Side-chain replacements in a minibinder against a plant clustered mitochondria protein

Target sequence: MGDLQLYPVSVKTQTGEKLELQLNPGDSVMDVRQFLLDAPETCFITCYDLLLHTKDASTHHLEDYNEISEVADITTGGCSLEMVPAFYDDRSIRAHVHRTRELLSLSNLHASLSTSLALQNEISQNKGSNSADTLKPEVPELDGLGYMEDISGSLGNLLSSPLKDIKCVESIVFSSFNPPPSYRRLLEDLIYLDVITLEGNKFCITGSTKMFYVNSSSANTLDPRQSKATFEATNLVALLQKISPKFKKSFPGSIGG

Starting binder sequence: SEEEYEEKFKKLYELAKEYGVSEKQFNRRFIIRVLSSPEPPDYEELILIGIRIFISLLAKKKR

Structure prediction before any mutation:
């Protein structure tokens, strides 16, 4: 706890909603991104740039390596952060899908741990993937400790009642239509997803550099163009909320407070 | 109750030591998550927040 001084900094999301973070001037932009991943309002948003608006109306594009104090004095107030959409690439869109799956597994501690390990492996490949470590997907030493069941059981015992098994979607999988054909890569398609909602509806989703949208595919025929219903969003949770009323109802409960 | 919460959180710290999860990183993320909440979490929510940060940090732990 030491000398930690925290100052309120408002954050404006892509939809114009605001939340407040308690930040230290020594926090890095990477720390801020982690705090946004921890917050229920922003935990499902993974691909964005951060703008810092200072008291004098200056705007600064933040880099992950920056410390907040290098850009502005937050101790005096009047500064704010803004999350603005950024373009996905092949790695960040896959990380986004894995993060979404991680969030959907929070009601099952074993699944949550397994999904968090998969996400962390994807991030680690990003950092040093040109090394010899890319030759072998390494199973973490934690798996060698044997039993995620034991960890999950110990954590579950801390709860007063069992977690409700809150299911938000029937399935989200990478489509067999992947990878996008070359002519769609030129149009910036990155992935295709197959979704079955709790309502029983089946959707194919195109993930592009800019957004996710429901496409026009049928069970056996890829048609990656946007459907006439025009359901789209910059992240999967927002898209699922638009196409599945049961998802919209249950998702807040699944991520908890 | 407050006593149950404190005992459960103490057990969470014991698990952190057992599995090599950084208490410093846990405390920092926990405090910021709690203080940034628009409404104060109740005791069961606090335990769940702690569990989720524990899982996140466990997944990041260097092998």

The target was a clustered mitochondria protein N-terminal domain-containing protein from Mesangiospermae, possibly just one domain of it. Its site combined a leucine-rich helical surface, including Leu113, Ile151, Leu155 and Leu158, with a more polar patch around Gln22, Asp27 and Asp38. The binder had 63 residues and three helices. All structures and binding outcomes here were predicted from modeled complexes, and none was measured.

The Ile32Asn, Ser37Ala and Leu48Glu candidate was compared with the starting design, and its predicted binding was better. In the second helix, Asn32 kept isoleucine's contact with target Phe35 and added a hydrogen bond to the backbone of target Gln22, a plausible source of the gain. Ala37 made no steady contact, and Glu48 lay against target Leu163 as leucine had. The replacements were not tested separately, and all three entered the running best.

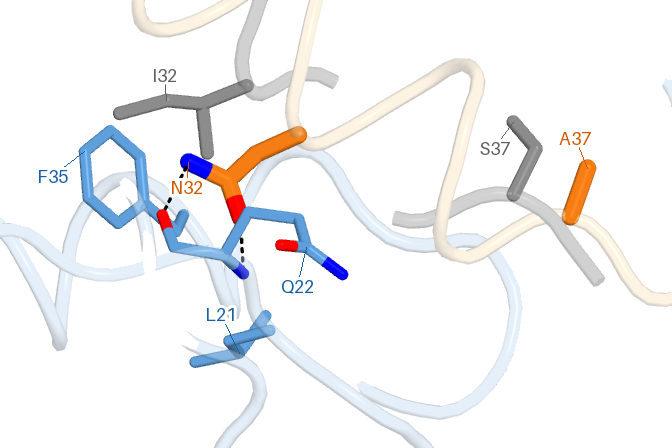
Ile32Asn and Ser37Ala near target Leu21, Gln22 and Phe35, with old side chains gray, new ones orange and target residues blue. These views use one predicted model apiece and draw its polar contacts as dashes; the text goes by what most predictions agree on, which may be fewer bonds.

Tyr19Met with Asn32Pro was predicted to be very unfavorable for binding. Met19, in the first helix, still touched target Tyr147 and Ile151. Pro32 lost the hydrogen bond to target Gln22, and since proline also disrupts helices, it was the likelier culprit.

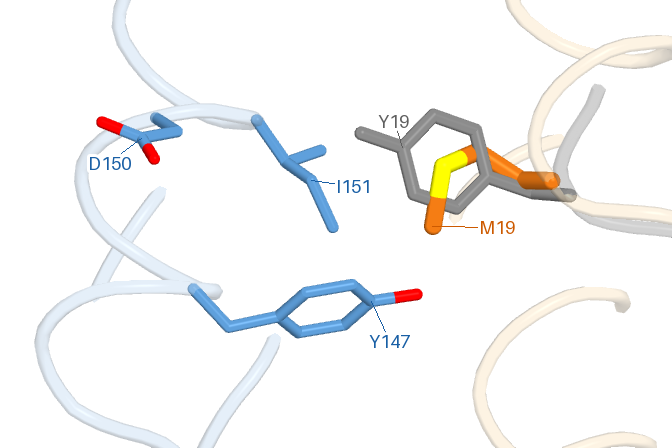
Tyr19Met beside target Tyr147, Asp150 and Ile151.

With Arg52Asn and Ile55Gln, both in the third helix, the binder was expected to bind far more weakly than the running best. Asn52 lost arginine's contact with target Leu106. Gln55 kept target Leu155 but lost Leu113, and a polar amide probably suited those leucines poorly.

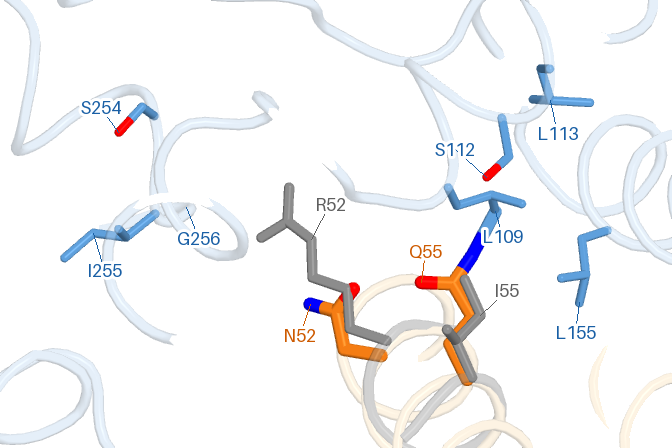
Arg52Asn and Ile55Gln near target Leu109, Leu113, Leu155 and Ile255.

The Arg52Glu and Ile55Leu candidate performed about like the running best in the predictions and was not kept. Glu52 also lost target Leu106, but Leu55 held target Leu113 and Leu155 and reached Leu109. This suggested that keeping position 55 hydrophobic mattered more than keeping Arg52.

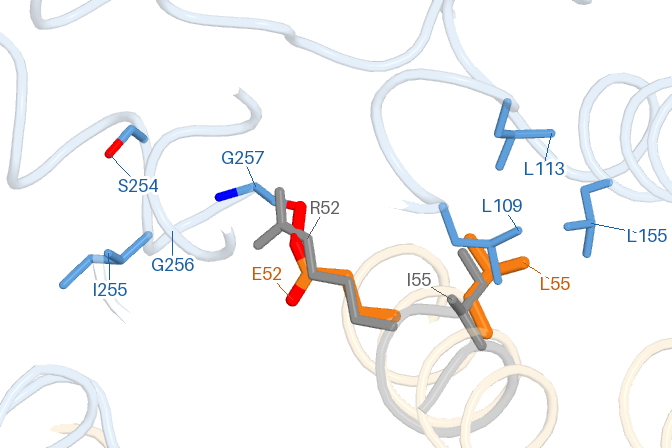
Arg52Glu and Ile55Leu near target Leu109, Leu113, Leu155 and Ile255.

After Leu12Tyr and Leu58Ile, modeled binding moved sharply downward. Tyr12 lost leucine's contact with target Leu158, Ile58 only grazed target Tyr147 and Ile151, and the binder shifted. Both replacements stayed largely hydrophobic, so shape was probably the problem.

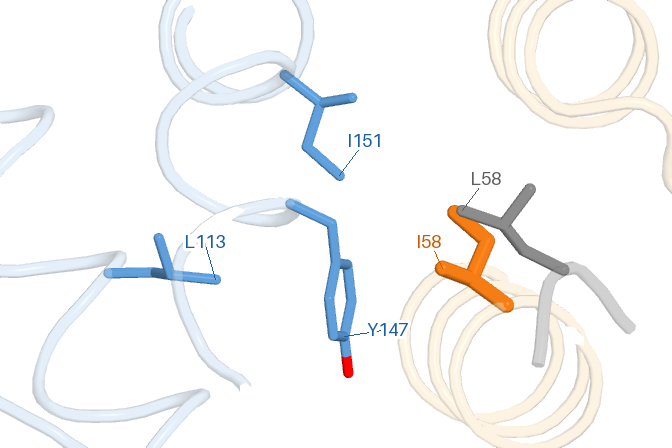
Leu58Ile beside target Leu113, Tyr147 and Ile151.

Honestly, Ser36Ile with Lys62Asn looked like an improvement in predicted binding. Ser36 had only brushed the target, whereas the larger, nonpolar Ile36 rested against target Ala39. Near the end of the third helix, Asn62 settled onto target Leu142, which lysine had hardly reached. Binder Leu58 also picked up target Leu113. Either replacement might have helped, and both were carried forward.

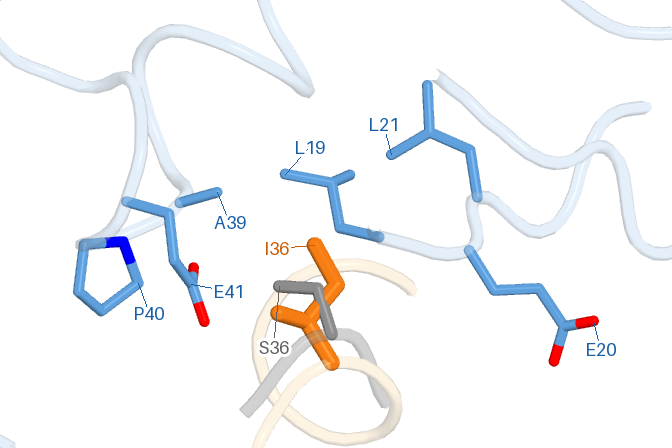
Ser36Ile near target Leu21, Ala39, Pro40 and Glu41.

The Glu44Asp and Ile47Met candidate was judged equivalent to the running best in predicted binding and was set aside. The shorter acid at 44 traded a hydrogen bond to target Ser161 for one to Ser160, while Met47 covered target Leu158 as isoleucine had. Both preserved the original chemistry.

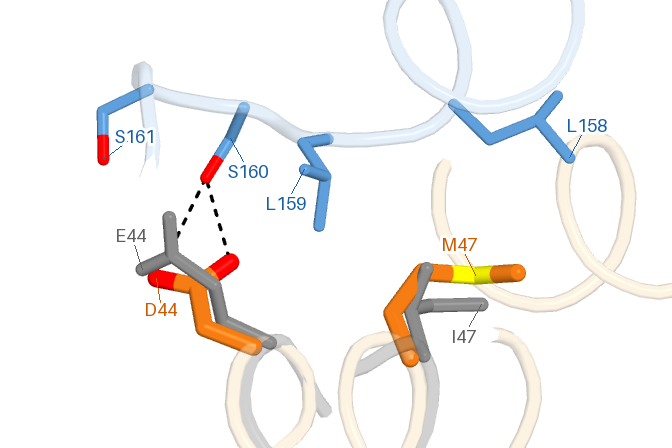
Glu44Asp and Ile47Met beside target Leu158, Leu159, Ser160 and Ser161.

Together, Arg52Glu, Ala59Ile and Lys60Glu were computed to be unfavorable for binding. Glu52 gave up arginine's packing and backbone hydrogen bond with target Leu106, and Ile59 kept target Ser116 but lost Leu117. Glu60 lost lysine's hydrogen bond to target Gln34 and its contact with Gln120. The cost may have been shared.

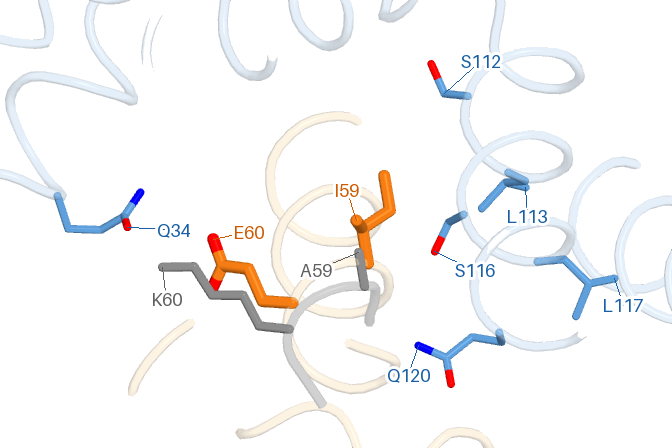
Ala59Ile and Lys60Glu near target Gln34, Ser116, Leu117 and Gln120.

The binder carrying Ile55Thr and Ser56Arg was predicted to bind much more weakly than the running best. Arg56 formed a salt bridge with target Asp38, where serine had made no steady contact. But the smaller, more polar Thr55 kept only target Leu113, losing Ser112 and Leu155, which again pointed to a need for hydrophobic bulk there.

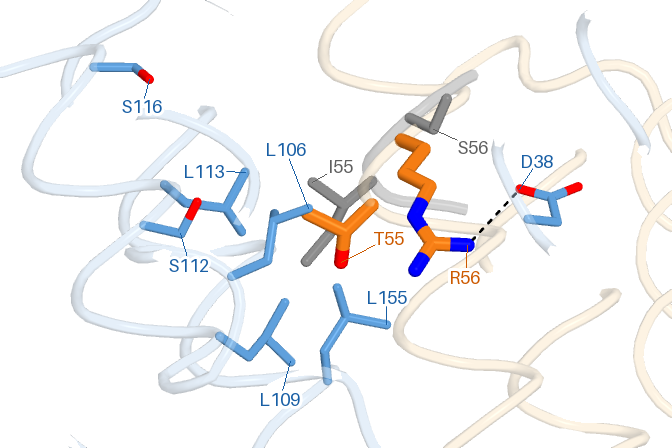
Ile55Thr and Ser56Arg near target Asp38, Ser112, Leu113 and Leu155.

The Arg28Leu and Ile47Val candidate badly underperformed the running best in the predictions. It could not be placed reliably on the target, so its contacts were unknown. Arg28 had paired with target Asp27, hydrogen-bonded to the Gln22 backbone and lain against Phe35, and leucine could supply neither polar interaction. Valine also shortened a side chain that had touched target Leu158.

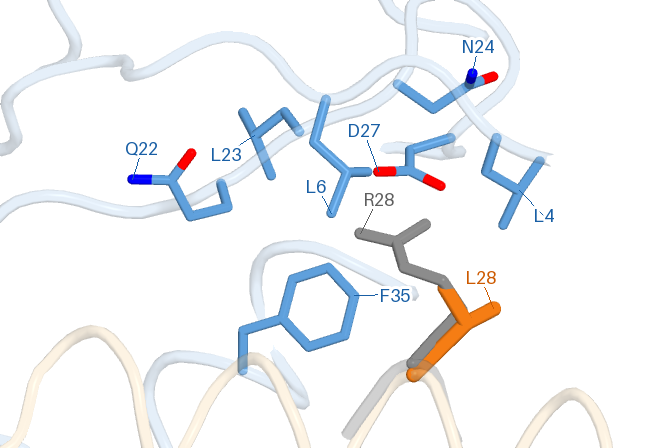
Arg28Leu, laid onto the earlier design's pose, near target Gln22, Asp27 and Phe35.

Modeled binding fell steeply after Arg28Tyr, Leu58Ile and Lys60His, again without a trustworthy pose. Tyrosine lacked the charge to pair with target Asp27. The other replacements disturbed Leu58's packing site on target Leu113, Leu142 and Ile151 and Lys60's site at target Gln34, so blame could not be assigned.

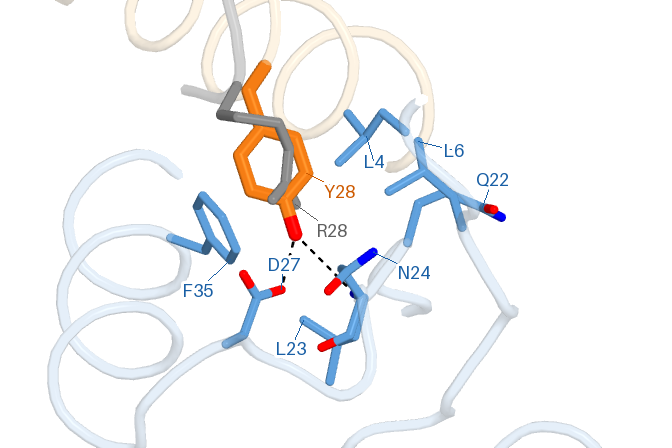
Arg28Tyr near target Gln22, Asp27 and Phe35.

Frankly, Lys8Val, Glu44Ser and Ala59Tyr looked like a big step backward in predicted binding. Val8 lost lysine's hydrogen bonds to target Ser160 and the Leu158 backbone, and Ser44 lost the bond to target Ser161. The binder shifted, with Tyr59 lying against target Leu37, Thr46 and Arg99. The ring may have been too large for alanine's place on target Ser116 and Leu117.

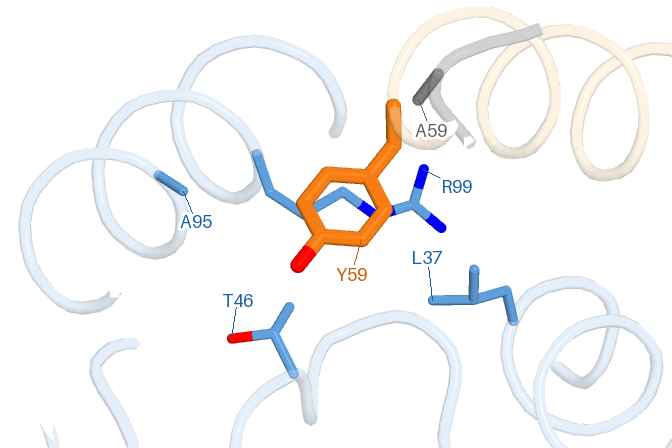
Ala59Tyr near target Leu37, Thr46 and Arg99, with the old binder laid onto the new pose.

The Ser56Arg and Ala59Ile candidate was judged worse than the running best in predicted binding. Arg56 again paired with target Asp38, but it also sat close to target Arg99, whose like charge may have offset the benefit. Ile59 lost target Leu117, and binder Leu58, Lys60 and Asn62 each gave up a contact.

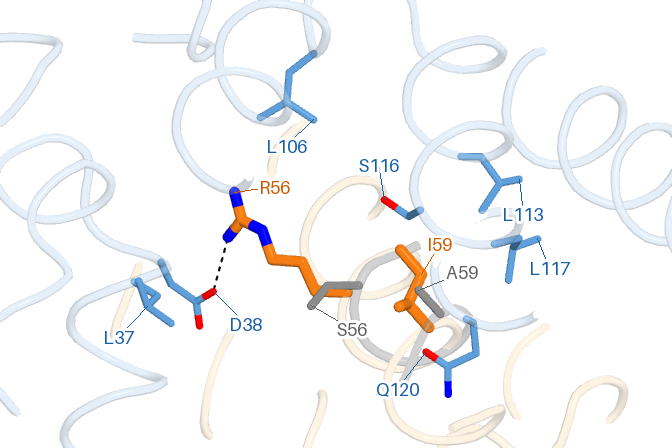
Ser56Arg and Ala59Ile near target Asp38, Ser116 and Leu117.

Asp42Ser with Ala59Ile was predicted to be neutral for binding and was not adopted. Loop position 42 made no steady contact either way, and Ile59 moved from target Ser116 and Leu117 to Leu109 and Leu113. Isoleucine could apparently be accommodated, so the earlier declines could not be pinned on it alone.

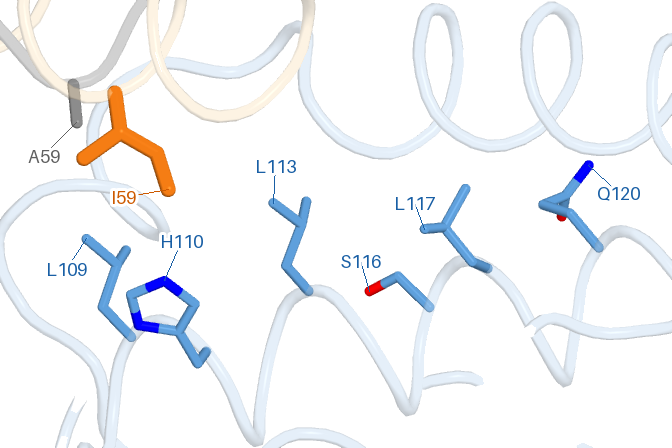
Ala59Ile near target Leu109, Leu113, Ser116 and Leu117.

With Lys11Gln, Ile31Leu and Arg52Met, the binder was expected to bind more weakly than the running best. Gln11 still touched target Leu158, and position 31 still only skimmed target Leu6. The clearest local change was Met52 losing target Leu106, although an earlier candidate had tolerated that loss. Binder Ala59 also came away from target Ser116 and Leu117.

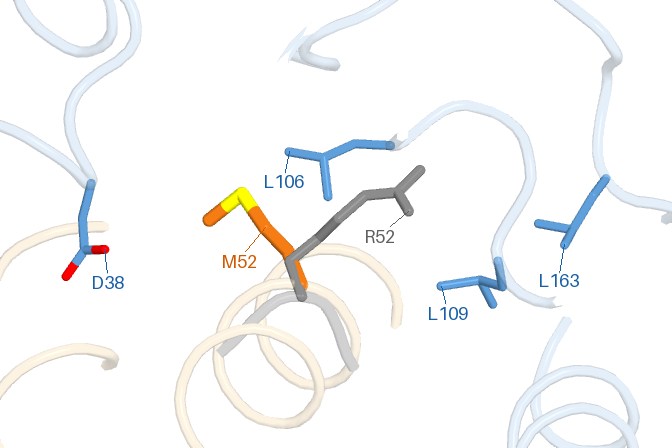
Arg52Met near target Asp38, Leu106 and Leu109.

The Lys8Val and Arg33Phe candidate fell far short of the running best in the predictions and had no dependable pose. Arg33 had hydrogen-bonded to the backbone of target Asp38 and rested on Pro40. Neither new side chain could donate a hydrogen bond, so anchors on two helices were probably lost together.

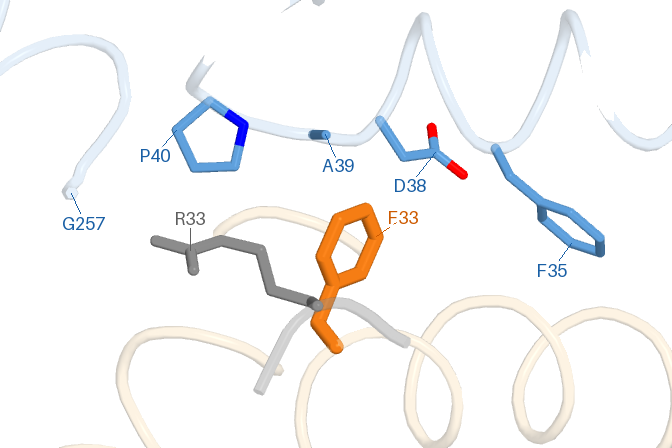
Arg33Phe near target Phe35, Asp38, Ala39 and Pro40.

After Arg28Asn, Asn32Gln and Arg33Glu, computed binding dropped a long way, and the binder's placement was uncertain. The replacements removed two positive charges facing target Asp27 and Asp38 and added a negative one, which plausibly cost electrostatic attraction. Gln32 also lengthened the amide that had bonded to target Gln22.

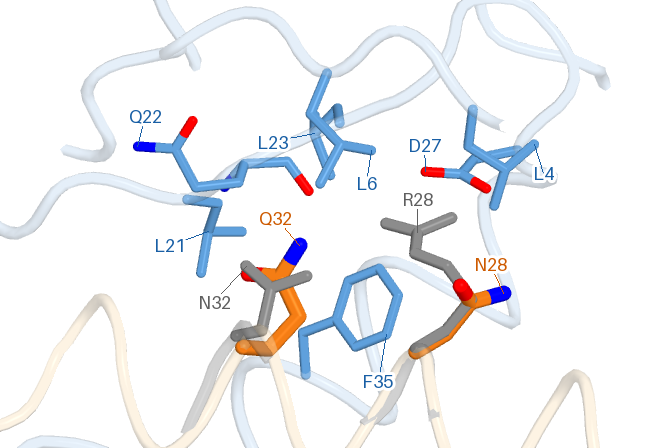
Arg28Asn and Asn32Gln, laid onto the earlier design's pose, near target Gln22, Asp27 and Phe35.

Honestly, Leu12Ala, Arg33Ile and Ile36Leu looked like a major setback in predicted binding. Ala12 no longer reached target Leu158, and Ile33 touched target Asp38 without arginine's hydrogen bond. Leu36 kept target Ala39 and added Leu19, but the binder shifted, and its Lys8 and Ile47 also lost interactions with target Leu158.

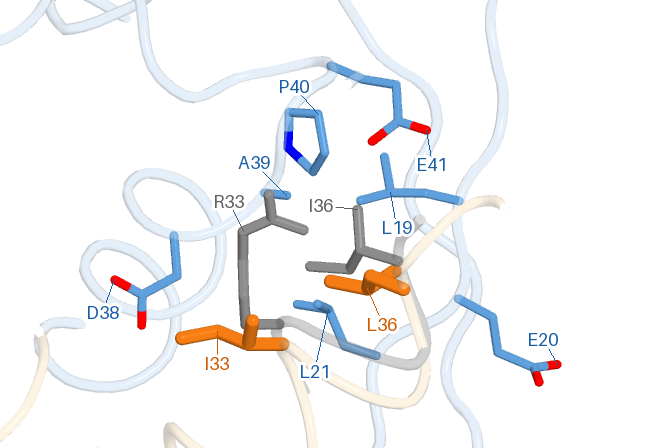
Arg33Ile and Ile36Leu near target Leu19, Asp38, Ala39 and Pro40.

The best design overall carried Ile32Asn, Ser36Ile, Ser37Ala, Leu48Glu and Lys62Asn. It was predicted to bind better than the start, with a confidently modeled interface.

Final binder sequence: SEEEYEEKFKKLYELAKEYGVSEKQFNRRFINRVLIAPEPPDYEELIEIGIRIFISLLAKKNR

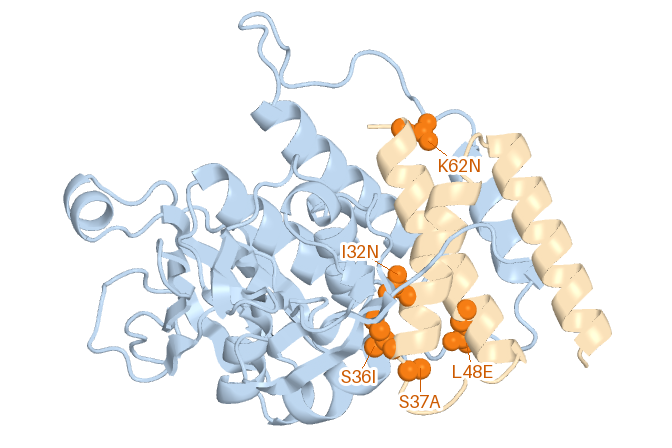
The whole final complex, with the target pale blue, the binder pale orange and side chains that differ from the start as orange spheres.

For this target, the predictions favored well-fitted hydrophobic side chains on the helical surface: binder Leu12 and isoleucine or methionine at 47 against target Leu158, isoleucine or leucine at 55 against target Leu113 and Leu155, and Leu58 against target Ile151. Binder Leu15, Ile51 and Phe54 also packed on that surface but were never varied. At the polar patch, the predictions favored binder Arg28, Arg29 and Arg33 facing target Asp27 and Asp38, with Asn32 bonding to the target Gln22 backbone and Ile36 on target Ala39. Binder Lys8, Arg52 and Lys60 supplied further hydrogen bonds, and Asn62 covered target Leu142.

The predictions disfavored candidates that replaced binder Lys8, Leu12, Arg28, Arg33 or Leu58, made position 55 polar, or introduced Pro32, Arg56 or Tyr59. Since every candidate combined replacements, these preferences remained inferences.